# Editing a minibinder against 8-oxo-dGTP diphosphatase

The starting design is a 63-residue minibinder that lays two helices against an 8-oxo-dGTP diphosphatase from Bacillota. Every structure here is predicted, and every verdict on binding comes from computed assessments of those interfaces rather than from measurement.

Target: MLEVSAAILEQDGKILICQRSASKSCGLLWEFPGGKKEPHETIAQSLVRECQEELGITICKPVFFADVILPDKNLHLNFFKTAIQSGCLTRKEHAAFAWISPDEIGQYTFCPSDQQMLATVSLNALFQPYSSCQDKD

Starting design: MKITKEEFEQLREIYDMLMDQYIRYEKLYKRDPGSERIKRKLENLLIQMQFVNKLQFKYLAQQ

Computed backbone of the complex, before any changes:
């Protein structure tokens, strides 16, 4: 099964969503940024790499949030809560970025796998601040 | 004003159906990017999916 990582980046009570390029599959739909795991990295390591490649940022330690399995597409998406440790968002692959609050999430149309995750999780948990308390453990 | 669980499940099915159409027309548009008919269909599908999505998230916010 293809392993994919995706970042739920939190900042000041908002989360980052990214609009796919018009030239890509599901073009102009919104997603959580990430990508395919490479053979010799962990799923968390793949997220760190993908955030640098796609967004130009270094992320804090990712914390697993949820996963989605799409057996008919042979796809396993792993969503992690994290935050920007350093760098500035750079638009390399995406058509747009948006930092959204809980009352704005319904204004966006998401790619199928991202929509499936959003339909099955607690919205309160999704927007929970990324806590530095996790660094104490 | 409240969305029931049964209504939410129907909204998810409608959303999936609209998304399948969007993906199909997206492929057609890439082969014929001058087509105003396909462009209009894609725009209408986005509007329809956005409407359905607002209702889905209204339900999720009630939970």
């Amino acid at each position: 099964m293809l392993e994919v990582s995706a970042a739920i980046l939190e900042q000041d009570g908002k989360i980052l969503i990214c609009q796919r390029s018009a030239s890509k599959s599901c073009g102009l739909l919104w997603e959580f940024p990430g990508g395919k795991k490479e053979p010799h990295e962990t799923i968390a390591q793949s997220l760190v790499r993908e955030c640098q490649e796609e967004l130009g940022i270094t992320i804090c330690k990712p914390v697993f949030f949820a996963d989605v399995i799409l057996p008919d597409k042979n796809l396993h998406l792993n969503f992690f809560k994290t935050a920007i440790q350093s760098g500035c968002l750079t638009r390399k692959e995406h058509a747009a970025f948006a930092w959204i609050s809980p009352d704005e999430i319904g204004q966006y149309t998401f790619c199928p796998s991202d929509q499936q995750m959003l339909a099955t999780v607690s919205l309160n948990a999704l927007f929970q601040p990324y806590s530095s308390c996790q660094d104490k453990d | 004003m409240k969305i029931t669980k049964e209504e939410f499940e129907q909204l998810r099915e409608i959303y999936d159906m609209l998304m399948d159409q969007y993906i199909r027309y997206e492929k057609l548009y890439k082969r014929d990017p001058g087509s105003e008919r396909i462009k209009r269909k894609l725009e209408n599908l986005l509007i329809q999916m956005q409407f359905v999505n607002k209702l889905q998230f209204k339900y999720l916010a009630q939970q």

Binder helix 1 runs from the target's A119, past P112 and L29, to the target loop spanning S23 to G27. Binder helix 2 follows the target's Q107 to T109 toward a hydrophobic patch around I105, L118 and L123. Each candidate is made from, and compared with, the current lead, which is initially the starting design. Edits always name binder residues.

## Candidate 1: F8K

Problem: What does F8K do on helix 1?

Solution: Predicted affinity is lower. F8 only grazes the target's A119, yet with lysine the binder cannot be placed reliably. A charge may suit this nonpolar spot poorly, though so faint a contact explains little. F8 stays.

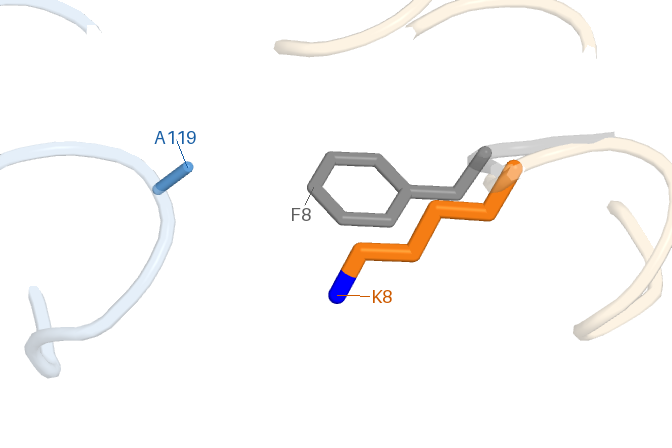
F8K beside target A119, with the old side chain gray, the new one orange and target residues blue. Dashes in these pictures mark polar contacts in a single prediction; the discussion ignores those that don't recur across predictions.

## Candidate 2: L60K and A61Q

Problem: How do L60K and A61Q fare near the end of helix 2?

Solution: The calculation favors the pair, and it becomes the current lead. Like leucine, K60 packs against the target's A119 and L123, but it adds hydrogen bonds to the backbone of A119 and V121. Lysine suits such a site, with a greasy stem and a tip that donates hydrogen bonds. A61 merely brushed target L123, whereas Q61 bonds to the backbone of target P102. This comparison cannot divide the credit.

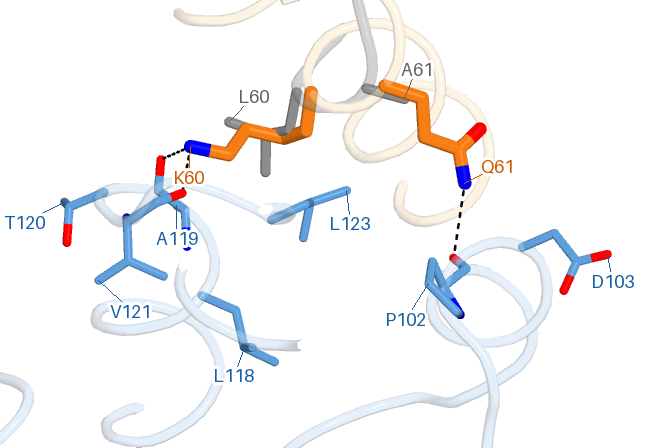
L60K and A61Q with target P102, A119, V121 and L123.

## Candidate 3: N53A and F57L

Problem: What follows from N53A with F57L on helix 2?

Solution: Predicted affinity is far lower, and neither edit is kept. In the current lead, N53 hydrogen-bonds to the target's Q115 and Y108 backbone, while F57 rests on target I105, G106, L118 and L123. With both shortened, no dependable pose emerges. Trimming neighboring supports together may be too much, but neither edit is isolated.

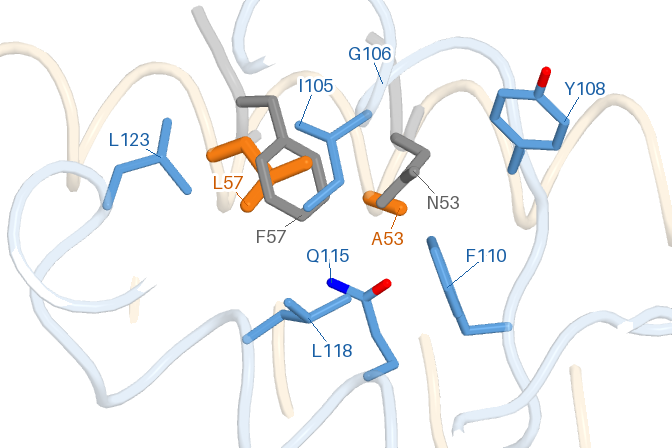
N53A and F57L amid target I105, Y108, Q115 and L118.

## Candidate 4: L46A and F57Q

Problem: How does helix 2 respond to L46A with F57Q?

Solution: This pair is strongly disfavored by the calculation and is dropped. L46 lightly touches the target's L29 and T109, and F57 covers the hydrophobic patch. After the edits, the binder's placement is uncertain. A polar amide facing target I105 and L118 is a plausible cause, although the smaller alanine could contribute.

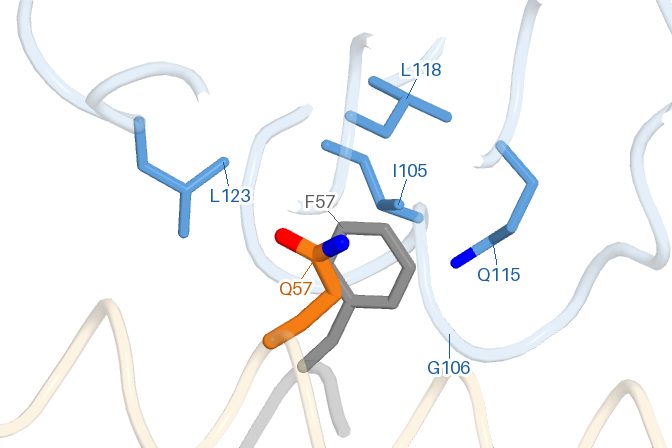
F57Q near target I105, G106, L118 and L123.

## Candidate 5: L46M and N53G

Problem: What comes of L46M with N53G on helix 2?

Solution: Predicted affinity is higher, making this the current lead. M46 packs on the target's L29 and T109, which leucine hardly reached. G53 gives up the asparagine's hydrogen bonds and only skims target Q115, while binder F57 shifts from target L123 toward Q115. Methionine's flexible reach may help, or glycine may make room. Either way, the N53 bonds are dispensable in this combination.

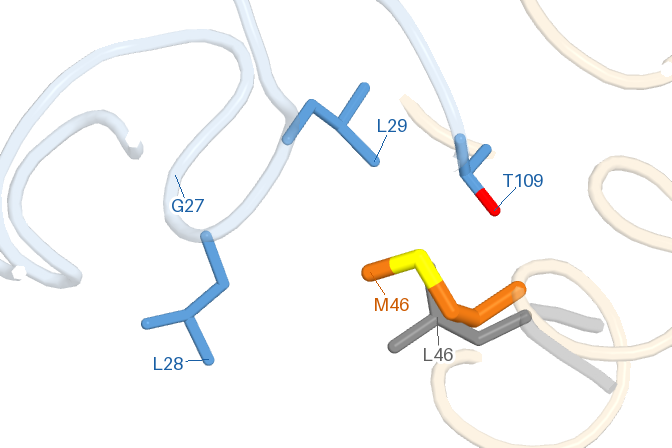
L46M beside target G27, L28, L29 and T109.

## Candidate 6: F8W

Problem: What is the effect of F8W on helix 1?

Solution: Predicted affinity is much lower, so F8 remains. In the current lead, phenylalanine packs on the target's A119, and tryptophan does too. At the far end of the binder's sequence, however, Q61 loses its bond to target P102. The larger ring may disturb how the helices sit, but the local contacts do not explain so large a drop.

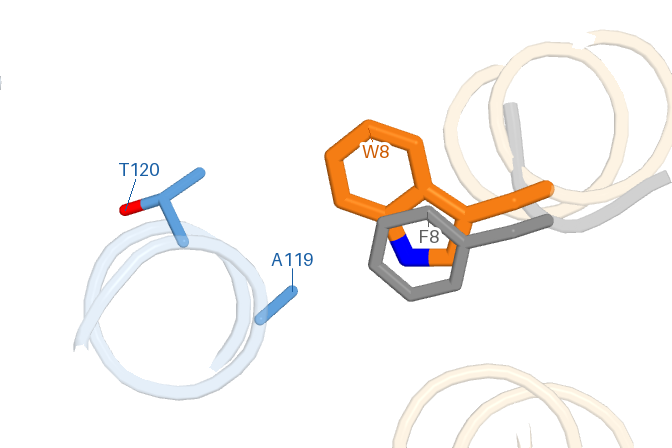
F8W next to target A119 and T120.

## Candidate 7: Y22Q and M49S

Problem: How does the design fare with Y22Q on helix 1 and M49S on helix 2?

Solution: The calculation disfavors them, leaving the current lead in place. Y22 packs on the target's L29 and hydrogen-bonds to its G27 backbone, and M49 packs on target T109. Glutamine and serine make only glancing contact there. Both offer less nonpolar surface, which probably loosens the fit, though their separate costs are unknown.

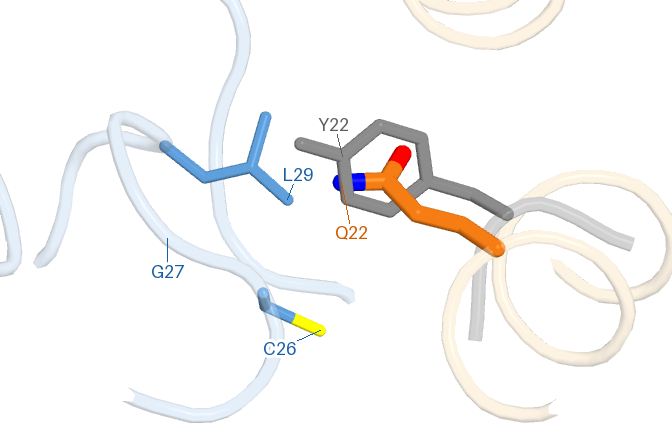
Y22Q facing target C26, G27 and L29.

## Candidate 8: E26D

Problem: What does E26D change on helix 1?

Solution: Predicted affinity is lower, and glutamate stays. E26 packs on the target's S25 and C26 and hydrogen-bonds to the backbone of C26 and G27. Aspartate has the same charge but is one carbon shorter, and it only brushes the loop. Reach therefore seems to matter, and new loop contacts from binder Y22 and K30 do not compensate.

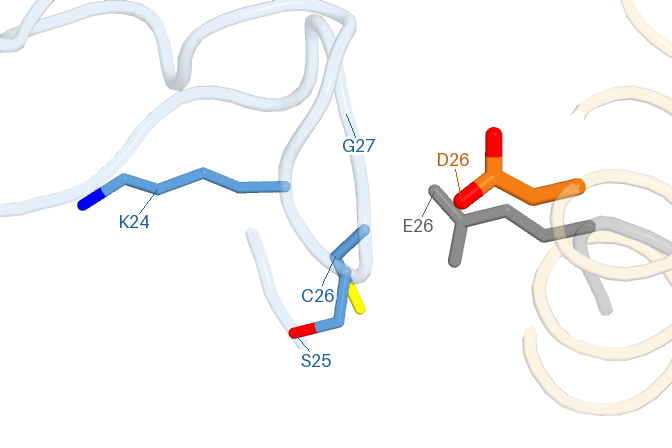
E26D at the target loop K24, S25, C26 and G27.

## Candidate 9: E26Y and F57I

Problem: What happens with E26Y on helix 1 and F57I on helix 2?

Solution: The combination is disfavored by the calculation and is set aside. Y26 packs on the target's A22 and G27 and bonds to the A22 backbone, but loses glutamate's bonds to C26 and G27. I57 keeps target L118 and gains L123, while giving up I105, G106, F110 and Q115. Either the altered grip on the loop or the thinner packing could be responsible.

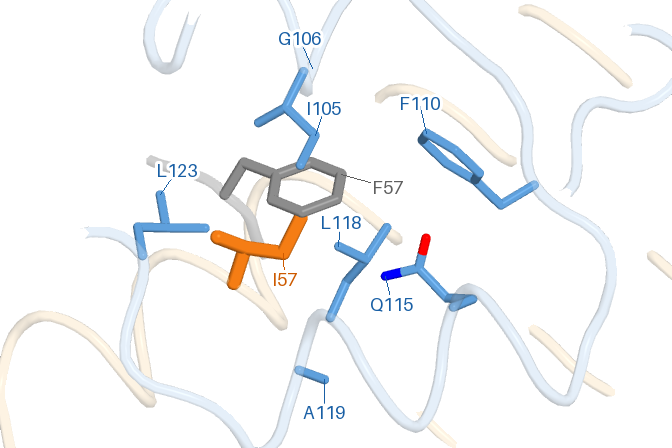
F57I among target I105, F110, L118 and L123.

## Candidate 10: K60L

Problem: What does K60L do on helix 2?

Solution: Predicted affinity falls sharply, so lysine is retained. Leucine still packs on the target's A119, but it loses the L123 contact and cannot hydrogen-bond through its side chain to the backbone of A119 and V121. Binder Q61 also loses its bond to target P102. This lone edit shows that K60 matters to the prediction, probably because its amine fastens this end of the helix.

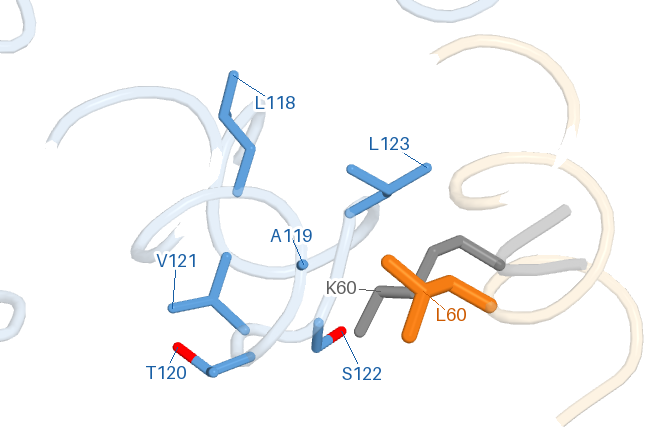
K60L alongside target A119, V121 and L123.

## Candidate 11: I23E

Problem: How does I23E on helix 1 compare?

Solution: It is favored by the calculation and becomes the current lead. I23 packed on the target's C26, whereas E23 forms a salt bridge with target K73. Binder M19 and Y22 now pack on C26, so the design appears to gain a charge pair without leaving the cysteine uncovered.

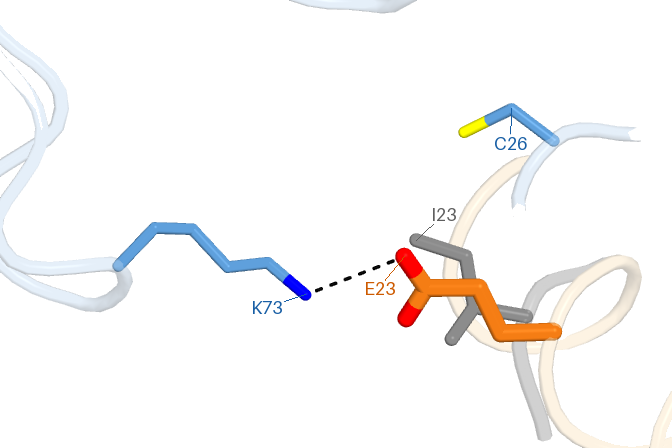
I23E with target C26 and K73.

## Candidate 12: F57L

Problem: What does F57L do by itself on helix 2?

Solution: Predicted affinity is essentially unchanged, and the current lead keeps F57. Leucine holds on to the target's I105 and L118 but loses G106, F110, Q115 and A119. Covering the hydrophobic center of the patch may be enough. This suggests that candidate 3's large drop involved N53A or the earlier sequence background.

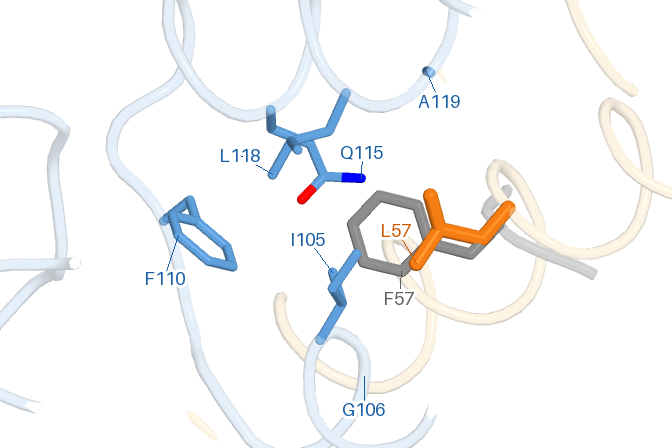
F57L against target I105, F110, Q115 and L118.

## Candidate 13: M19G

Problem: What results from M19G in the middle of helix 1?

Solution: Predicted affinity is higher, and this is the new current lead. M19 packed on the target's C26, L29 and P112, while glycine scarcely meets P112. Binder Y15 and M49 now pack on that proline, and R12 regains target A119. Glycine usually destabilizes a helix, but here removing the side chain may let its neighbors settle closer.

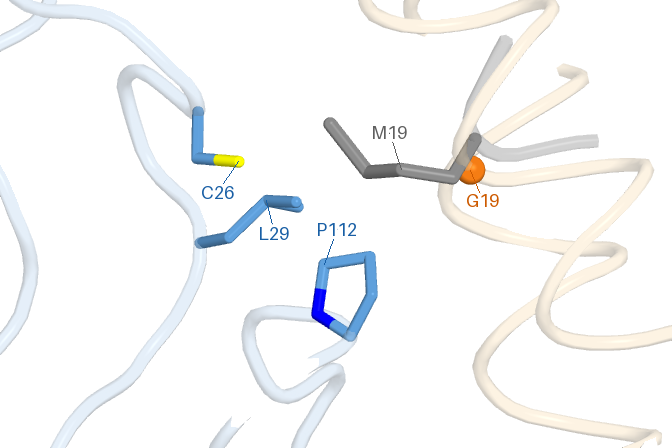
M19G near target C26, L29 and P112.

## Candidate 14: E26F and Q56N

Problem: How do E26F on helix 1 and Q56N on helix 2 perform?

Solution: The calculation disfavors the pair, so neither is carried forward. F26 packs on the target's A22, G27 and L28 but lacks glutamate's hydrogen bonds to the loop. Q56 packed on and bonded to target Q115, which the shorter asparagine barely reaches. Binder E23 also loses its salt bridge to target K73. These polar losses probably outweigh the ring's packing, though the edits cannot be separated.

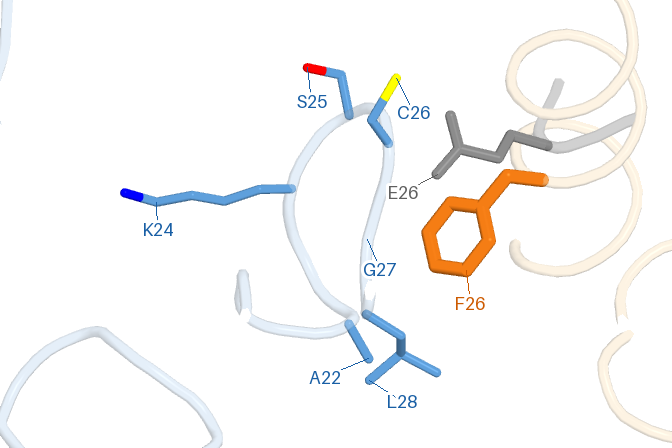
E26F beside target A22, C26, G27 and L28.

## Candidate 15: R12G

Problem: What is the effect of R12G on helix 1?

Solution: Predicted affinity stays about level, and the current lead keeps R12. Arginine packs on the target's A119, while glycine makes no lasting contact. That packing has come and gone in earlier candidates and seems to contribute little.

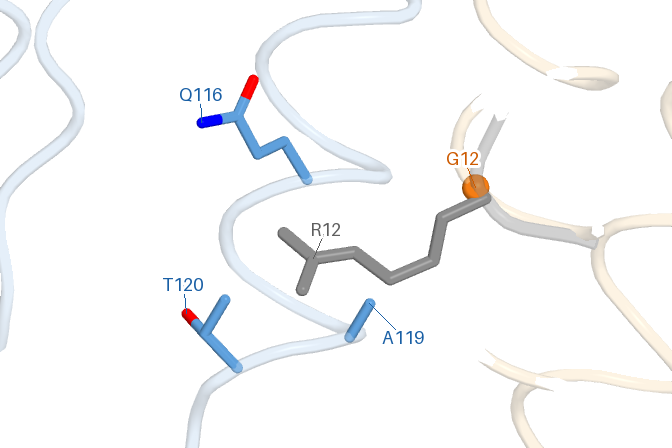
R12G near target Q116, A119 and T120.

## Candidate 16: R12D and Y15L

Problem: What do R12D and Y15L do together on helix 1?

Solution: Predicted affinity is lower, and both are discarded. D12 leaves the target's A119 and just grazes Q116. L15 preserves tyrosine's packing on target P112 and Q115 but has no hydroxyl to bond to the F110 backbone. Since losing the R12 side chain was neutral, that missing bond is a likely cause, although the added negative charge may also count.

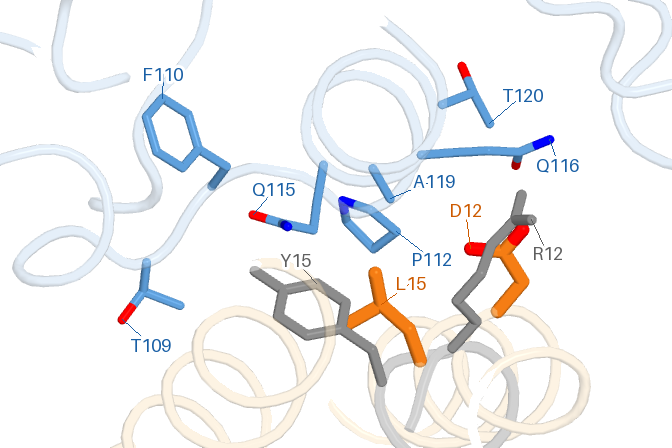
R12D and Y15L with target F110, P112, Q115, Q116 and A119.

## Candidate 17: F8W and Q61I

Problem: What comes of F8W on helix 1 with Q61I on helix 2?

Solution: The pair is disfavored by the calculation, and the current lead stands. W8 packs on the target's A119, as F8 does. Q61 by now only brushes target P102 and L123, and isoleucine makes no consistent contact. The result agrees with the earlier penalty for tryptophan, but Q61I may share the cost.

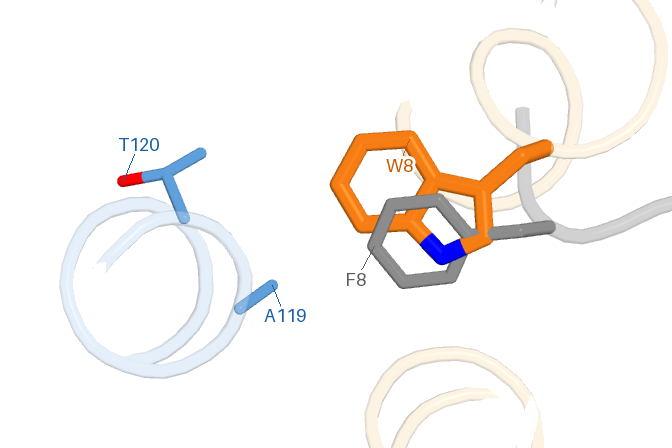
F8W by target A119 and T120.

## The resulting design

The best design overall is candidate 13, which carries M19G, I23E, L46M, N53G, L60K and A61Q. Its predicted affinity is far higher than the starting design's, and its interface is modelled with confidence.

Final design: MKITKEEFEQLREIYDMLGDQYERYEKLYKRDPGSERIKRKLENLMIQMQFVGKLQFKYKQQQ

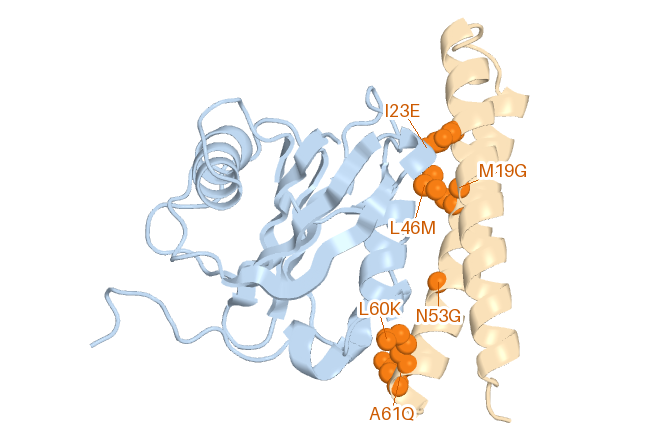
The whole final complex, with the target pale blue, the binder pale orange and side chains that differ from the start as orange spheres.

## What this target wants from a binder

The predictions favor polar groups that reach the target's backbone at both ends of the interface. Binder position 60 calls for lysine, bonding to target A119 and V121, and position 26 for glutamate, bonding to target C26 and G27. Glutamate at 23 adds a salt bridge to target K73.

Between these anchors, the calculation favors nonpolar packing with well-placed hydrogen bonds. Position 57 takes phenylalanine or leucine over target I105 and L118, and phenylalanine is the best residue tried at 8. Paired edits give weaker support for tyrosines at 15 and 22, methionines at 46 and 49 against target L29, T109 and P112, and glutamine at 56 against target Q115. Glycine is favored at 19 and accepted at 53 alongside M46, while position 12 can do without its side chain.

The predictions argue against lysine or tryptophan at 8, aspartate at 26 and leucine at 60. Aromatic rings at 26 and glutamine or isoleucine at 57 are also suspect, although each is tested only with a second edit.